# Minibinder replacements against an archaeal acylphosphatase

The target is an acylphosphatase from Candidatus Aenigmatarchaeota archaeon.

Target sequence: MEGKESTIKAGYEKTRAHVVITGRVQGVFFRSTLRSKAKLYEIRGWTRNRQDGSVEALFEGDPDRVQKMITFCWEGPPGAEVDNVDVEYKKPRMDLTGFEIKH

Starting minibinder: MTLEEKIQLIYKRVVEAAREIGVKNKRAIAGGLARAFEMLRSGKYSIDEIIKAIKEEFKEYKKREEAENQ

Structure prediction before any mutation:
Amino acid sequence: MEGKESTIKAGYEKTRAHVVITGRVQGVFFRSTLRSKAKLYEIRGWTRNRQDGSVEALFEGDPDRVQKMITFCWEGPPGAEVDNVDVEYKKPRMDLTGFEIKH
Amino acid sequence: MTLEEKIQLIYKRVVEAAREIGVKNKRAIAGGLARAFEMLRSGKYSIDEIIKAIKEEFKEYKKREEAENQ
Repeated sequence: MEGKESTIKAGYEKTRAHVVITGRVQGVFFRSTLRSKAKLYEIRGWTRNRQDGSVEALFEGDPDRVQKMITFCWEGPPGAEVDNVDVEYKKPRMDLTGFEIKH
Repeated sequence: MTLEEKIQLIYKRVVEAAREIGVKNKRAIAGGLARAFEMLRSGKYSIDEIIKAIKEEFKEYKKREEAENQ
């Protein structure tokens, strides 16, 4: 039907990514912006500030939408200065129902 | 190689390519990642072909950036 040769689409429904964002990334509405975009892209997961100054997140959803979230992490909201985005891709678990900010 | 392993490898190599070439602009790095994953999803390119293409894009970005900073 589709005729696509890519194996990603045929056998691949979701991506799960654990993300650590370093730089001047706290106090710039990073977490609230991630939540807004996650809602827009139907991404499940969470985000939190870490004591070392980084922002941590977990994204689970459609592969192209998770990639859009990670792309945004590199950009950051206005006022952020992102130094690095460390990503560990994990096997999807589909055990999340929304996107929350953890405190 | 699993899909997760392919994605992880591409992510690492694109970020390293940006560092090696000197691309510091985060929008440019993000664009390179987005294009690399589009190429992966198409099924038309090997990982090496993808990384070669992204390196060329980063070199062109760097060249244009330097011209604009003059």

All structures and changes in binding described here come from computation, not measurement.

## Round 1: L33->R

L33, in the binder's second helix, rests against W74 on a target helix. With arginine here, the design is a far poorer predicted binder. It has no reliable modelled position on the target, probably because a long, charged side chain is a bad substitute for leucine against a tryptophan ring. The starting design remains the parent sequence.

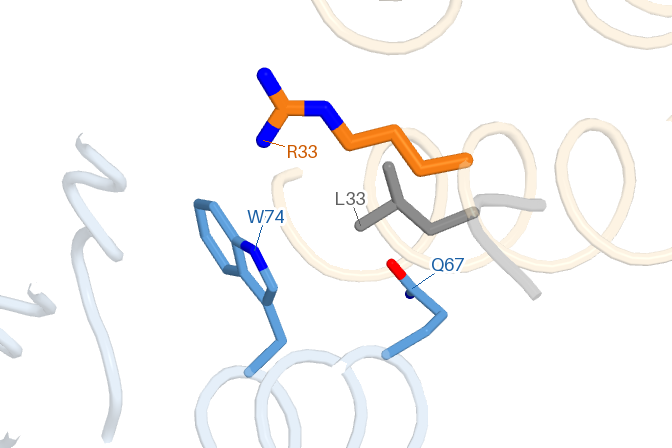
L33->R beside target Q67 and W74, with the old side chain gray, the new one orange and target residues blue. Throughout, dashed lines are the polar contacts of just the one model drawn; a bond that most other predictions lack is treated as absent in the text.

## Round 2: A30->Q

The binder's A30, also in the second helix, sits against target T71. Glutamine is predicted to be highly damaging and is not kept. How the variant docks is uncertain, but alanine's methyl group may be about all that fits where the two helices meet.

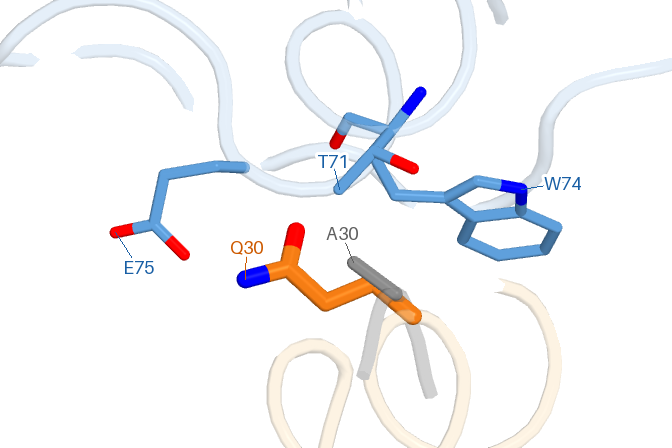
A30->Q with target T71, W74 and E75.

## Round 3: Q8->A

From the binder's first helix, Q8 hydrogen-bonds to the backbone of target strand residues V87 and Y89, and also lies against Y89. The alanine variant is predicted to bind more weakly, so glutamine stays. No dependable arrangement emerges. A methyl group cannot form hydrogen bonds, which likely costs the helix an anchor on the strand.

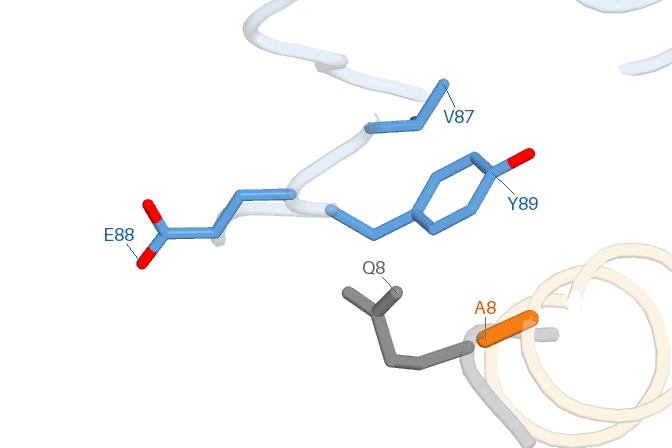
Q8->A with target V87, E88 and Y89.

## Round 4: L33->K

Lysine now takes the place of the binder leucine that contacts target W74. This replacement is predicted to destabilize the complex and is dropped. The binder's placement is again unclear. Although the penalty is smaller than for arginine, both results suggest that positive charge is unwelcome at this nonpolar contact.

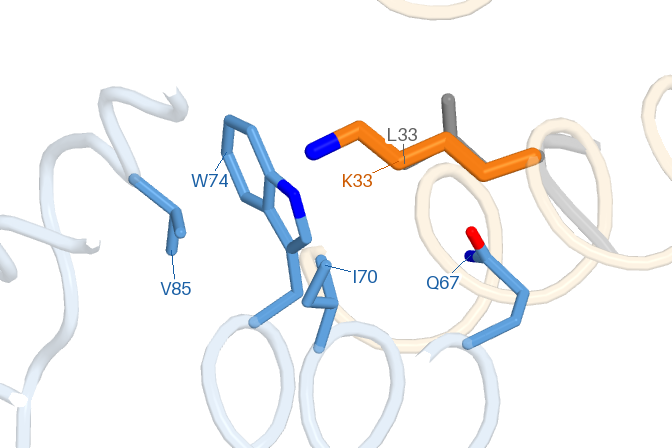
L33->K, overlaid on the parent's pose, with target Q67, I70, W74 and V85.

## Round 5: Y11->R

Y11, in the binder's first helix, bridges the target's helix and strand. It touches I70, W74, V87 and Y89, and hydrogen-bonds to W74 and the backbone of V85. Arginine is predicted to bind much more weakly, leaving the parent sequence unchanged. The model cannot place this variant with confidence. Arginine can donate hydrogen bonds, but it probably cannot fill this largely hydrophobic site as a rigid ring does.

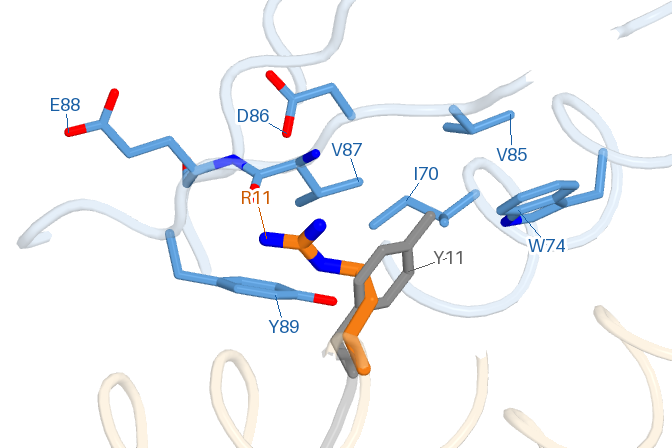
Y11->R, overlaid on the parent's pose, with target I70, W74 and V85 through Y89.

## Round 6: Y11->E

Glutamate replaces the same binder tyrosine, which nestles among target I70, W74, V87 and Y89. The result is a much poorer predicted binder and is set aside. Its binding geometry is unresolved. Since either charge fares badly, the likely problem is losing the ring and bringing a charged group into nonpolar surroundings.

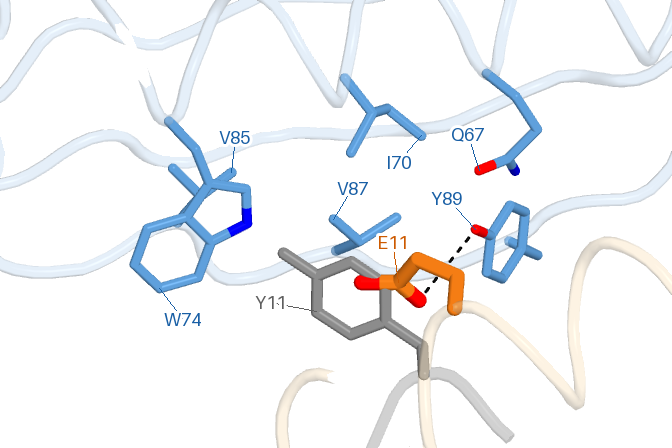
Y11->E with target Q67, I70, W74, V85, V87 and Y89.

## Round 7: V15->L

One helical turn beyond Y11, the binder's V15 leans on target W74. Leucine is predicted to destabilize the complex severely, so valine is retained. There is no trustworthy structure to inspect. Both residues are hydrophobic, which points to shape: leucine reaches farther and may crowd the tryptophan.

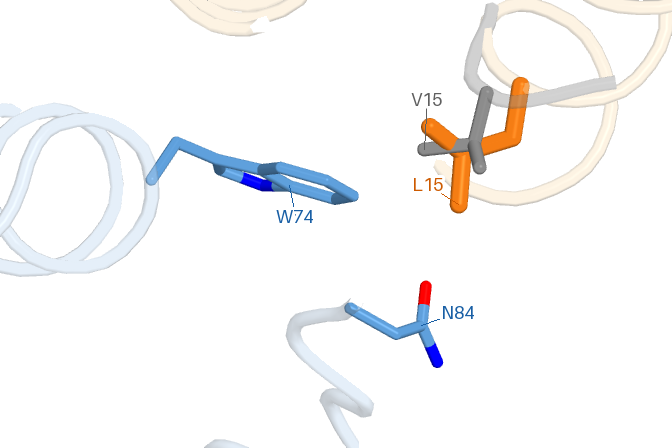
V15->L with target W74 and N84.

## Round 8: Y11->L

Leucine is tried in place of binder Y11, whose contacts include hydrogen bonds to target W74 and the V85 backbone. It is predicted to be very damaging and is not carried forward. This variant also lacks a well-defined docking position. Hydrophobicity alone seems insufficient, as leucine has neither tyrosine's flat ring nor its hydroxyl.

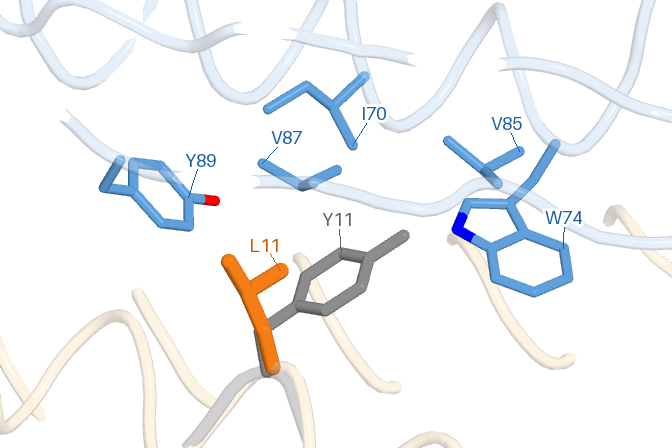
Y11->L, overlaid on the parent's pose, with target I70, W74, V85, V87 and Y89.

## Round 9: F37->M

F37, farther along the binder's second helix, lies against Q67 on the target helix. Methionine gives a better predicted binder, and this design becomes the parent sequence. M37 touches the same glutamine, so the contacts alone do not explain the gain. A slender, flexible, nonpolar chain may settle against this surface more easily than a bulky ring.

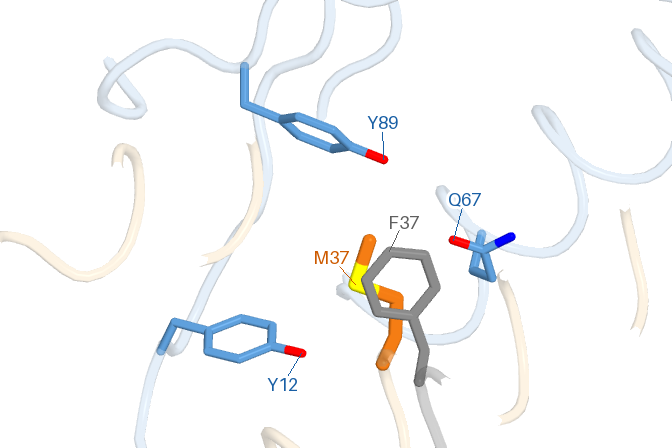
F37->M with target Y12, Q67 and Y89.

## Round 10: L33->F

In the new parent sequence, phenylalanine replaces binder L33, the neighbor of target W74. The variant is predicted to bind more weakly and is discarded. F33 meets target Q67 and I70 instead of W74. Elsewhere, binder Q8 gains contact with target E88, while both Q8 and Y11 stop packing against target Y89. The larger ring appears to disturb the fit of the first helix, suggesting that position 33 needs leucine's size as well as its nonpolar character.

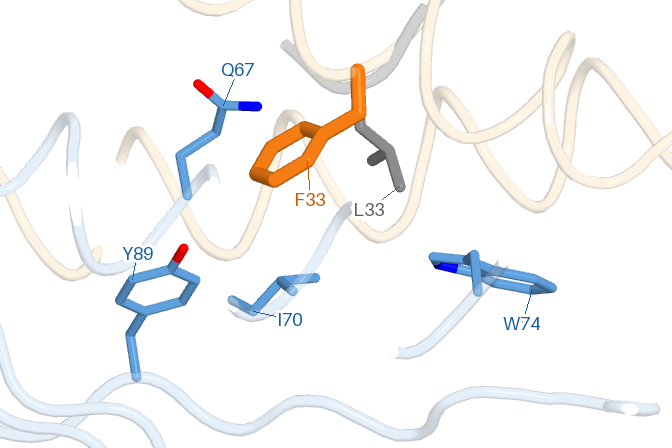
L33->F with target Q67, I70, W74 and Y89.

## Round 11: M37->L

The binder's M37, in contact with target Q67, is exchanged for leucine. Binding is predicted to be far weaker, and methionine stays. L37 only grazes target Q67 and Y89. Leucine and phenylalanine both branch at the same carbon, so methionine's advantage may lie in an unbranched chain that can reach out and bend to fit.

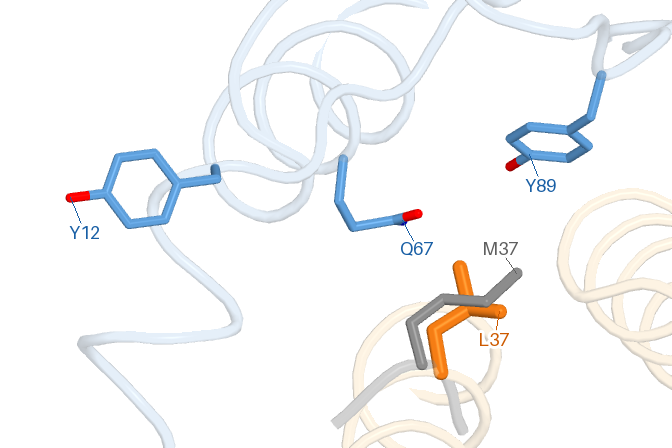
M37->L with target Y12, Q67 and Y89.

## Round 12: Q8->R

Arginine replaces binder Q8, which hydrogen-bonds to the target backbone at V87 and Y89. The change is predicted to destabilize the complex greatly and is not adopted. The variant's orientation is left in doubt. Glutamine's amide can both donate and accept hydrogen bonds, whereas the longer arginine only donates. Together with the alanine result, this suggests that the strand needs a closely matched polar partner.

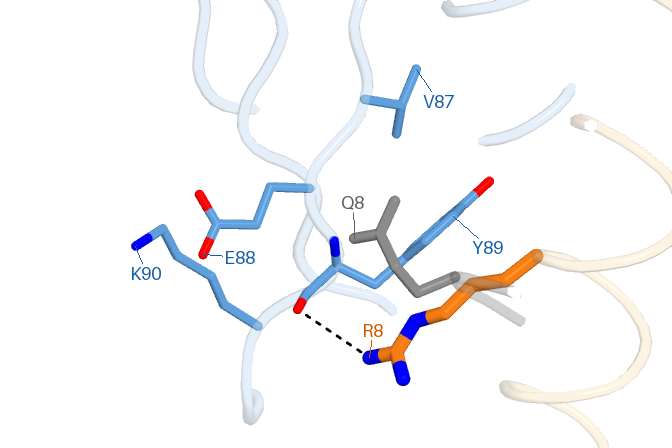
Q8->R with target V87, E88, Y89 and K90.

## Round 13: Y11->E

Glutamate at position 11 is tried again, now alongside M37. In this parent sequence, binder Y11 hydrogen-bonds to target W74 and the V85 backbone and touches V87 and Y89. Once more the replacement is predicted to be highly damaging, and tyrosine remains. No convincing complex is modelled, so M37 apparently cannot make up for the missing tyrosine.

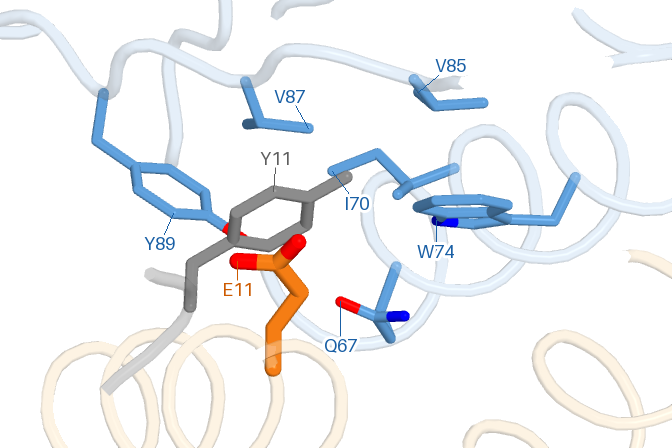
Y11->E in the M37 background, with target Q67, I70, W74, V85, V87 and Y89.

## Round 14: M37->K

Lysine takes over from the binder methionine that rests on target Q67. This design is a far poorer predicted binder and goes no further. It docks differently, with K37 just brushing Q67. Lysine is unbranched and flexible like methionine, so its charged tip is the likely liability.

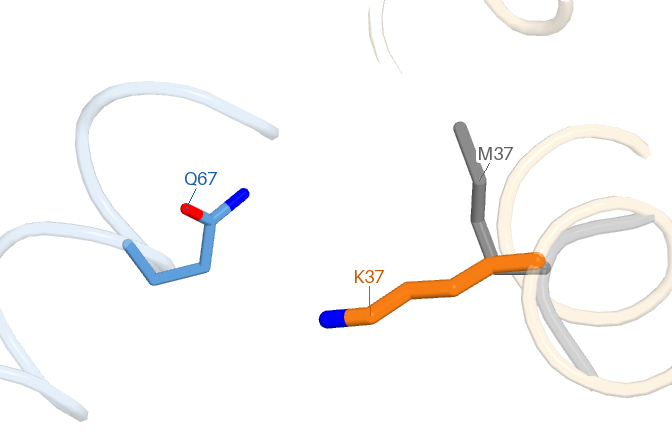
M37->K with target Q67, the parent binder overlaid on the variant's pose.

## Round 15: L3->Y

L3, near the binder's N-terminus, touches target Y12 in the starting design but has no consistent partner in the parent sequence. Tyrosine is predicted to weaken binding, so leucine is kept. Y3 makes no lasting contact with the target either, and the contacts do not account for the loss.

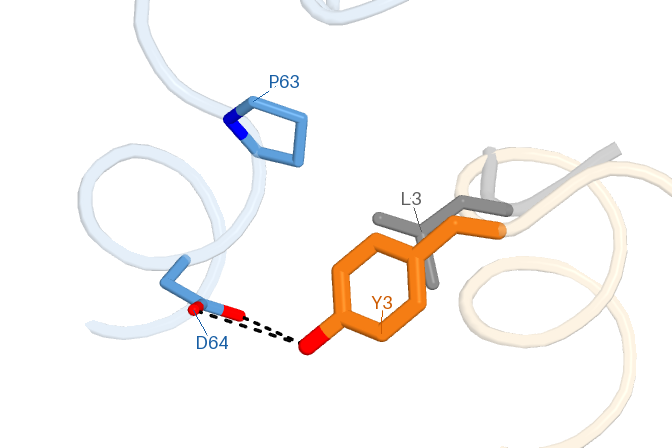
L3->Y with target P63 and D64, the parent binder overlaid on the variant's pose.

## Round 16: R27->N

R27, in the binder's second helix, forms a salt bridge with target E75 in the starting design but makes only glancing contact with it in the parent sequence. The asparagine variant is a poorer predicted binder, and arginine stays. N27 is just as loosely associated with E75. Removing a positive charge near the glutamate may cost some attraction, though the contacts do not show this.

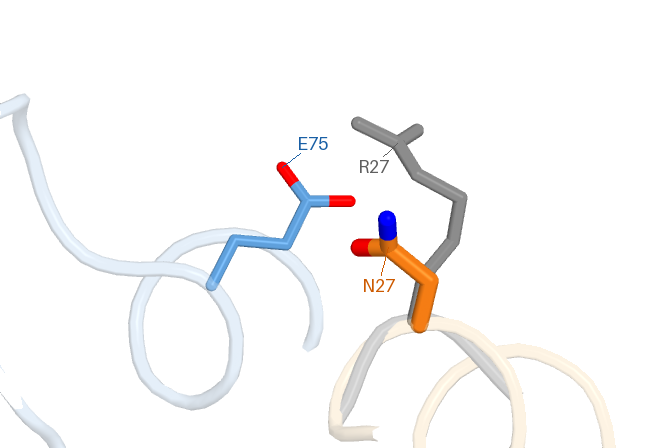
R27->N with target E75.

## Round 17: I7->Y

I7, in the binder's first helix, sits against Y89 on the target strand. With tyrosine here, the design is predicted to bind much more tightly and becomes the parent sequence. Y7 keeps the contact with target Y89, and binder M37 now packs against that residue too. The broader aromatic side chain probably covers Y89 more fully, helping both binder helices close around it.

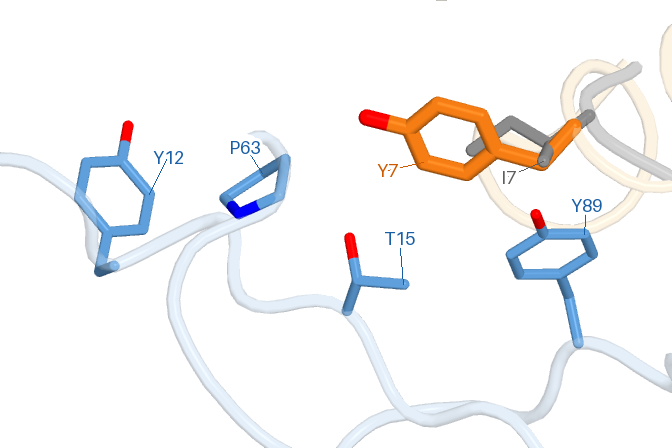
I7->Y with target Y12, T15, P63 and Y89.

## What this target wants from a binder

The best design carries I7->Y/F37->M. It is a far better predicted binder than the starting design, and its interface is modelled with confidence.

Final minibinder: MTLEEKYQLIYKRVVEAAREIGVKNKRAIAGGLARAMEMLRSGKYSIDEIIKAIKEEFKEYKKREEAENQ

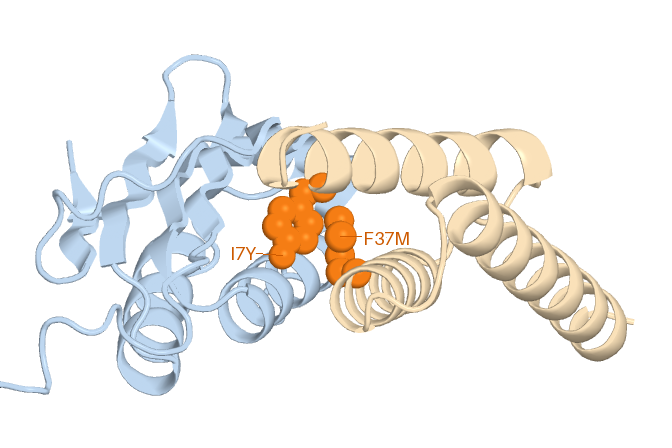
The final complex, with the target pale blue, the binder pale orange and the side chains that differ from the start as orange spheres.

The predictions favor a binder that surrounds two aromatic target residues, W74 and Y89. Binder Y11, V15, K26, I29, A30 and L33 gather around W74, while E4, Y7, Q8, Y11 and M37 meet Y89. At the margins, binder L3 touches target E13, and binder R41 touches target P63 and D64.

On the binder's first helix, the predictions favor tyrosine at 11 to combine packing with hydrogen bonds, and glutamine at 8 to pair with the target's strand backbone. They prefer an aromatic tyrosine to isoleucine at 7, and a compact valine at 15. On the second helix, they favor a small alanine at 30, a medium-sized aliphatic leucine at 33 and a flexible, nonpolar methionine at 37. L3 and R27 are also preferred to the alternatives tried, for less evident reasons.

The predictions argue against charged side chains at binder positions 8, 11, 33 and 37, and against extra bulk at 15, 30 and 33. Even swaps between hydrophobic residues, such as V15->L and M37->L, are predicted to be very damaging, so each side chain appears to need the shape of its site as well as its chemistry.